The starting design is a 78-residue helical minibinder set against the rhamnosyl O-methyltransferase of Mycobacterium bovis, which it meets mainly through its first two helices and the loop between them. All structures and binding outcomes described here come from computation, and none has been measured.

Target sequence: EEYHKWYYGNLVWTKTTYMGINCWKSVSDMWNYQEILSELQPSLVIEFGTRYGGSAVYFANIMRQIGQPFKVLTVDNSHKALDPRARREPDVLFVESSSTDPAIAEQIQRLKNEYPGKIFAILDSDHSMNHVLAEMKLLRPLLSAGDYLVVEDSNINGHPVLPGFGPGPYEAIEAYEDEFPNDYKHDAERENKFGWTSAPNGFLIRN

Starting binder sequence: MSPEDREAKRALIRIFFRRYGMNADRALHTDQEVEQLFDLLLDWSDDDDELYAFLAEEVDDEEVLRRFRRLAREYRAR

Modelled complex:
């Protein structure tokens, strides 16, 4: 916990990159994600929250090495931060839209038809409880048994960082599970593997 | 963007992140880092009036307050 607070509180995560592109994530979470991808073998990776595009490039590179047909969809309401080097990635579909727009659900369904298989989804677009809850509900009919969902930034609002920030992703997970208690199994082994995560309660396996 | 705006952004970033108990000194080495953290600061809040009110309690310099409001407006228009 002390390392987590130091890493986050000194903005160390704002200095992490992948292939020279900003990738503002916990490095141990990124390692966990590549292990999940290797085990899950998904055909579709869905990311809400593109920002600089570093993580989208990361997912594409990992999936390319795994060697099955795949697509990465990354959605952000703004591409003003998107790194030109990330834009050149051929296996990533960059979409500028609200992640809660019903048109995104339609686009995901079309991609599911083209890339049948398991889905890895990751939520990292907005820190408000209401927005994250809406994203989880949008994905609810799109994810099937065995698919994987990561809800990032659930460490804010006192879990354990940024106490008093206001309801965020952690509270969205709680609200979602109050309404839909049987949708997900928590992957406690992954969550606890490295002793800290930016996604507490956020490693979810669809039932 | 003027050198004065960039230096003002550095100062504003330190003030606002300190509110969250965060030390931005390690993350403010380049002009690009300053721009990215200022954008992050404004992305973390949708209430620029609340940010202004907090800033007004922390500083007594009208020029700093006017500059923050202009810079925030410019960011929201992008």

On binder helix 1, F17 rests on target L11, and Y20 on target L162 and F165. The following loop lays M22 across target Y8, G9, L11 and L162. Helix 2 brings L40 and W44 to a largely aromatic surface that includes target W13, W24 and H127, while its E33 and D43 form salt bridges with target K15 and R51, respectively.

Trial 1 changes binder F to Y at position 17, R to Y at 26, A to N at 27 and L to T at 37. F17 and A27 touch target L11, R26 touches target N10, and L37 touches target T14. Together the mutations greatly weaken predicted binding, and they are dropped. The variant cannot be placed reliably, so its contacts are unknown. Adding polar groups around a leucine may be costly, but no single mutation can be blamed.

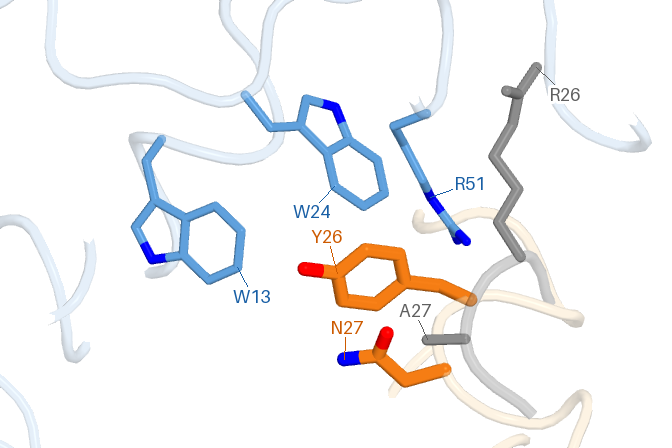
R to Y at 26 and A to N at 27, with the old binder overlaid on the new pose, old side chains in gray, new ones in orange, and target W13, W24 and R51 in blue. Each close-up shows one of several predicted models, with close polar atoms joined by dashes; the text counts only contacts that most of the models share.

Trial 2 changes L to F at position 40 and F to Q at 54. L40 lies against target W13 and W24, while F54, on helix 3, has no lasting target contact. With these mutations adopted, the target is predicted to be held more tightly, making this the best design so far. F40 keeps both tryptophans and reaches target R51, although binder W44 loses target W13. The larger ring probably suits this aromatic surface, but its effect is not separated from that of Q54.

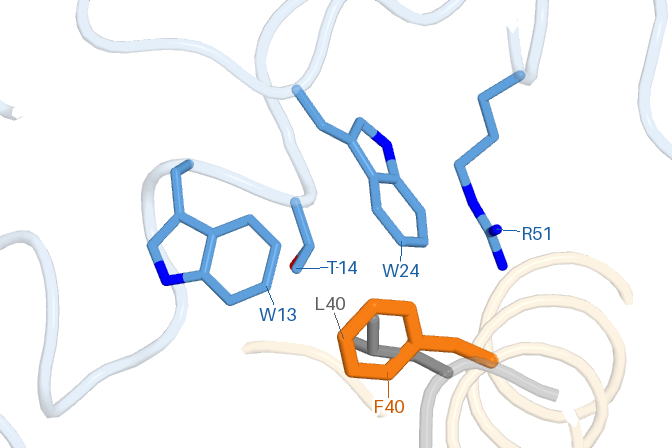
L to F at 40, with target W13, T14, W24 and R51.

Trial 3 changes M to I at position 22, R to S at 26, A to Y at 27 and R to W at 78. M22 spans target Y8, G9, L11 and L162, R26 and A27 meet target N10 and L11, and R78 grazes target K80. When these are applied, modelled contact with the target weakens sharply, and none is kept. No trustworthy pose emerges. A branched residue at 22 or a bulky one at 27 may keep the loop from settling around target L11.

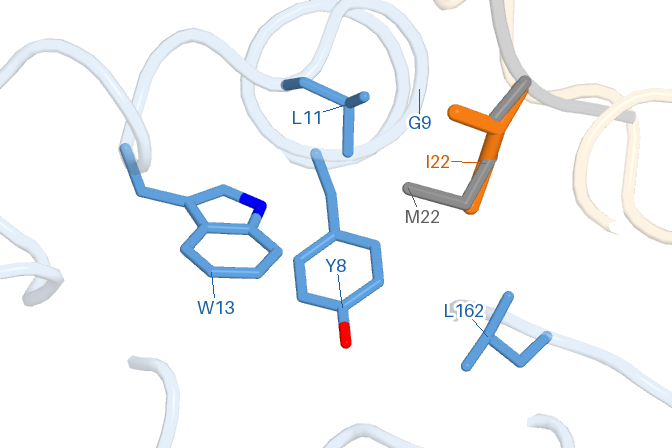
M to I at 22, with target Y8, G9, L11, W13 and L162.

Trial 4 changes K to L at position 9, H to D at 29, W to M at 44 and S to E at 45. H29 brushes target K15, W44 covers target H127, L162 and F165, and K9 and S45 make no steady contact. So modified, the binder falls in predicted affinity, and the set is discarded. D29 pairs with target K15, and binder D39 with target R51, but M44 retains only F165. Binder L37 and Y75 also lose target T14 and K80. The lost packing may outweigh the new salt bridges.

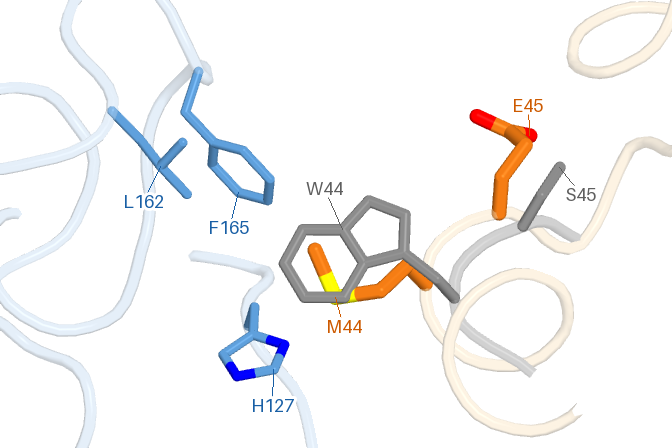
W to M at 44 and S to E at 45, with target H127, L162 and F165.

Trial 5 changes only H to D at position 29, the loop residue that brushes target K15. The mutation slightly improves predicted binding and is carried forward. D29 forms a salt bridge with K15, so the likely benefit is a negative charge beside the lysine. This suggests that the loss in trial 4 arises among the other mutations.

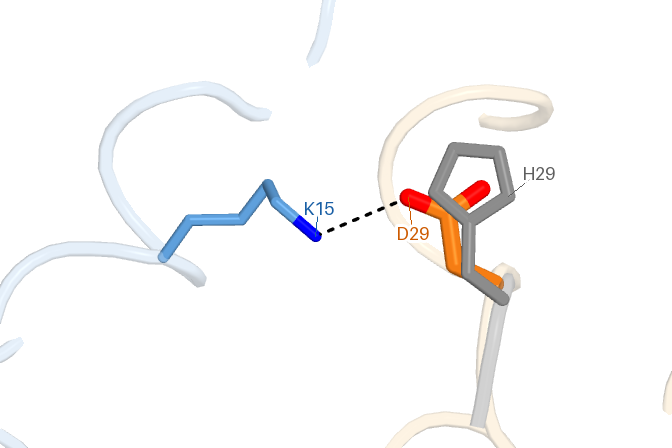
H to D at 29, with target K15.

Trial 6 changes E to A at position 35 and W to M at 44, both on helix 2. E35 has no regular target partner, while W44 lies on target H127, L162 and F165. Should these be adopted, the target is expected to be held about equally tightly, so the best design so far stands. M44 touches only H127, which binder F40 now reaches too. Binder R78 gains target K80 as binder L37 loses target W24, and these shifts may roughly cancel.

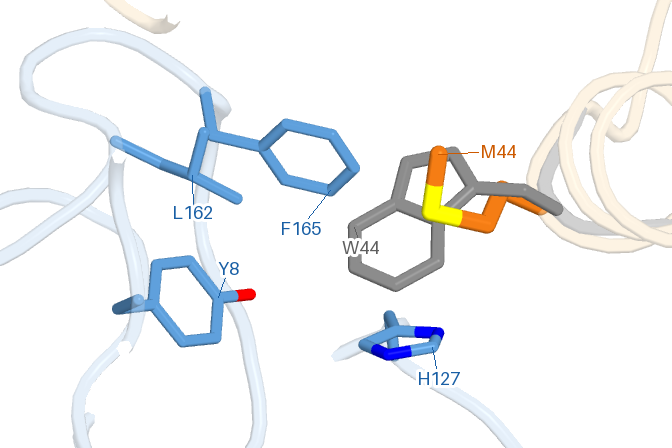
W to M at 44, with target Y8, H127, L162 and F165.

Trial 7 changes Y to F at position 20, where the tyrosine leans on target L162 and F165. When this is applied, predicted binding persists essentially unchanged, and Y20 stays. F20 keeps the same partners, suggesting that the ring matters more than the hydroxyl. Binder R26 loses a backbone hydrogen bond to target K15, and binder A27 leaves target L11, at no evident net cost.

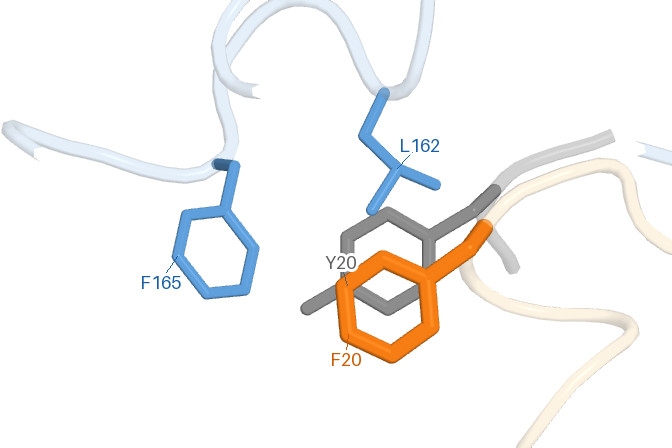
Y to F at 20, with target L162 and F165.

Trial 8 changes R to K at position 10, I to A at 15, Q to N at 36 and W to M at 44. R10 and I15, on helix 1, lack steady target contacts. Q36 hydrogen-bonds to target N22 and rests on target W24 and Y52, while W44 covers target H127, L162 and F165. The binder's computed affinity holds about steady, and nothing is carried forward. The shorter N36 keeps the aromatic contacts but not the hydrogen bond, and M44 keeps only H127. New packing, such as binder Y20 on target P163, may offset losses such as binder M22 leaving target L162.

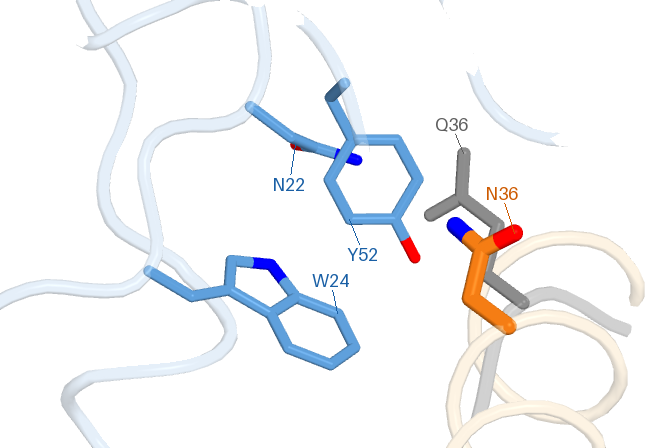
Q to N at 36, with target N22, W24 and Y52.

Trial 9 changes I to A at position 15, E to A at 35, Q to N at 36 and D to P at 46. I15 and E35 have no steady target partners, Q36 meets target N22, W24 and Y52, and loop residue D46 sits near the like charge of target D126. The set slightly improves predicted binding and gives the new best design so far. N36 again gives up the bond to N22, and P46 makes no lasting contact. Relief of charge repulsion is a plausible reason, although the proline is not tested alone.

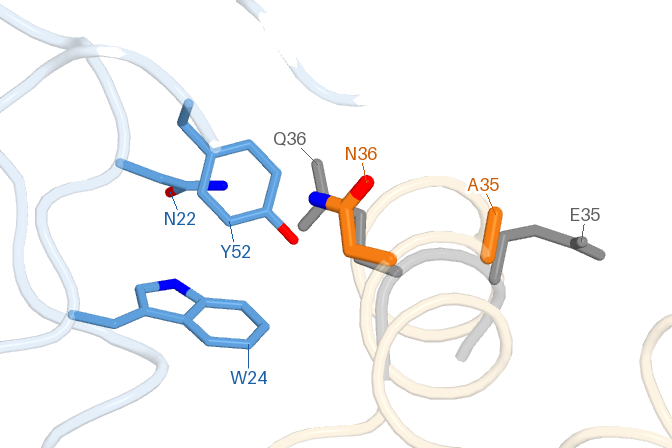
Q to N at 36 and E to A at 35, with target N22, W24 and Y52.

Trial 10 changes R to K at position 10, which has no steady target contact, and W to M at 44, where the tryptophan now touches target H127, I156 and F165. With this pair, the target is predicted to be held about as tightly as before, and neither mutation is kept. M44 lies against F165 and makes a backbone hydrogen bond to H127, which may compensate for the missing ring.

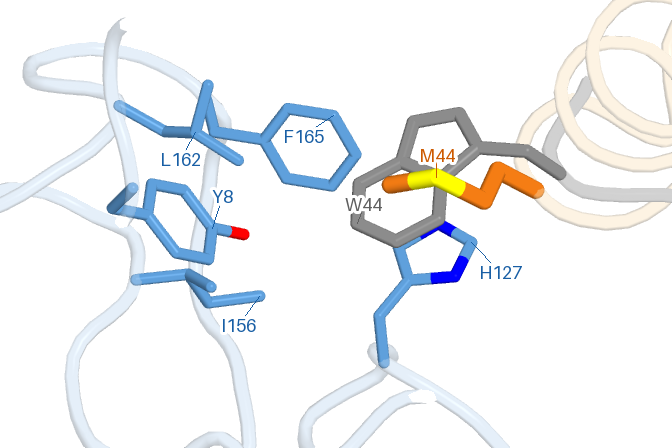
W to M at 44, with target Y8, H127, I156, L162 and F165.

Trial 11 changes R to L at position 26 and F to Y at 40. R26 has a backbone hydrogen bond to target K15, and F40 sits among target W13, W24 and R51. When these are applied, the modelled hold on the target weakens greatly, and both are rejected. L26 meets target L11 and Y40 keeps the partners of F40, but binder A27 loses target L11, D29 loses its salt bridge to target K15, and N36 loses target Y52. The leucine may rearrange the loop, or the added hydroxyl may fit poorly, and this trial cannot distinguish the two.

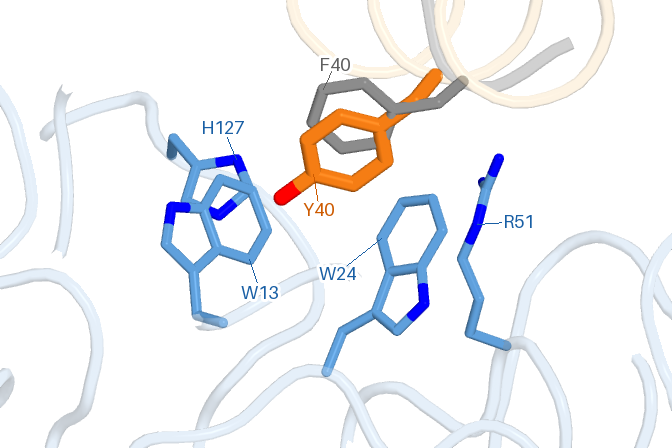
F to Y at 40, with target W13, W24, R51 and H127.

Trial 12 changes W to M at position 44 and D to E at 49. W44 contacts target H127, I156 and F165, while D49, on helix 3, has no consistent target partner. Through these mutations predicted affinity remains about level, leaving the best design so far in place. M44 touches only F165, and the contacts do not explain why the reduced packing costs so little.

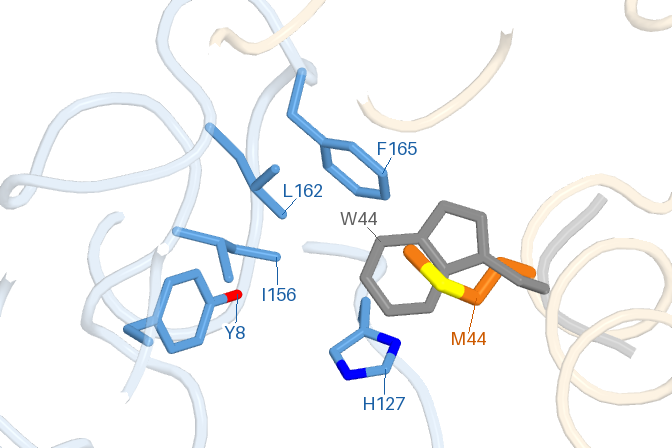
W to M at 44, with target Y8, H127, I156, L162 and F165.

Trial 13 changes A to E at position 11, W to M at 44 and S to V at 45. Of the old residues, only W44 steadily touches the target, at H127, I156 and F165. The combination slightly improves computed binding and is carried forward. M44 contacts H127 and F165, V45 joins it on F165, and E11 makes no steady contact. Binder Y20 also gains target P163, and binder F40 gains target H127. Since M44 brings no gain in its other combinations, the nonpolar valine against F165 is a likely contributor, though it is not isolated.

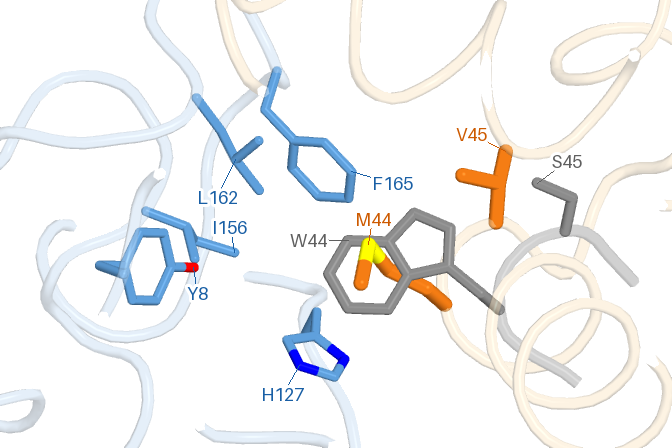
W to M at 44 and S to V at 45, with target Y8, H127, I156, L162 and F165.

Trial 14 changes M to V at position 44, where the methionine touches target H127 and F165. Should this be adopted, the target is predicted to be held more weakly, so M44 stays. V44 reaches only F165. Binder L37 regains target T14, but the contacts just gained by binder Y20, F40 and V45 disappear. Losing H127 at this position is tolerated in trial 12, so the likelier cause is that a short, branched residue, less suited to a helix, shifts the surrounding packing.

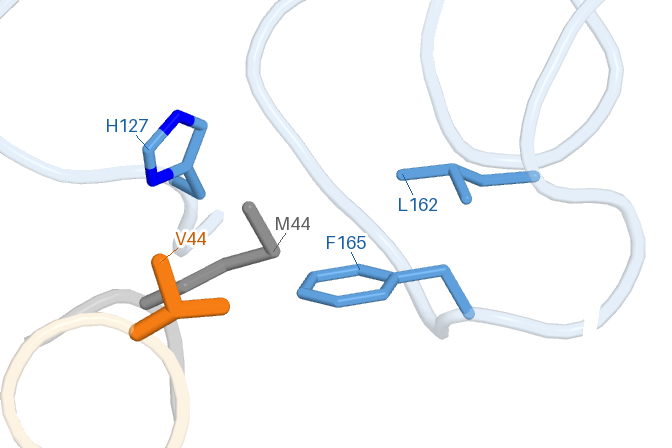
M to V at 44, with target H127, L162 and F165.

The best design overall is that of trial 13. Relative to the start, it carries E11, A15, D29, A35, N36, F40, M44, V45, P46 and Q54. Its predicted binding is far better, and its interface is modelled with moderate confidence.

Final binder sequence: MSPEDREAKRELIRAFFRRYGMNADRALDTDQEVANLFDFLLDMVPDDDELYAQLAEEVDDEEVLRRFRRLAREYRAR

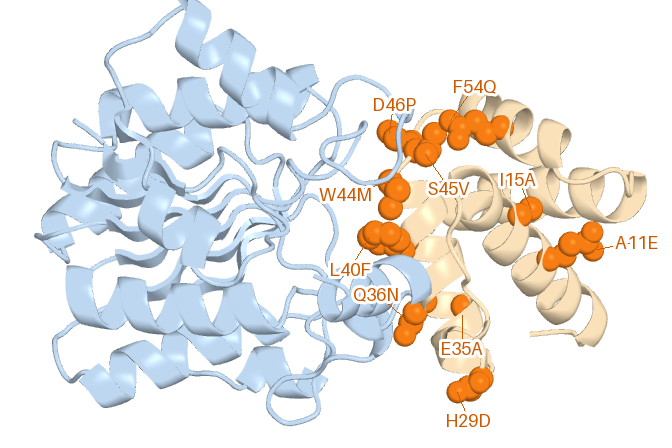
The whole final complex, with the target in pale blue, the binder in pale orange and the side chains that differ from the start as orange spheres.

The predictions favor a binder with a nonpolar center flanked by acidic residues. At that center, they favor phenylalanine at binder position 40 against target W13, W24, R51 and H127, with N36 and L37 also meeting target W24. Position 44 suits a long or large nonpolar side chain, methionine or tryptophan, near target H127 and F165, and valine at 45 can extend that patch. Position 20 accepts tyrosine or phenylalanine against target L162 and F165. Nonpolar binder F17, M22 and A27 surround target L11, while acids at 29 and 33 pair with target K15 and one at 43 pairs with target R51.

The predictions disfavor valine at binder position 44 and, less certainly, an acid at 46 near target D126. Every large predicted loss involves replacing binder R26, always alongside other mutations, so that residue and its loop are best altered cautiously. Tyrosine at 40, isoleucine at 22, and more polar or bulkier residues around target L11 share the suspicion, without any being shown harmful alone.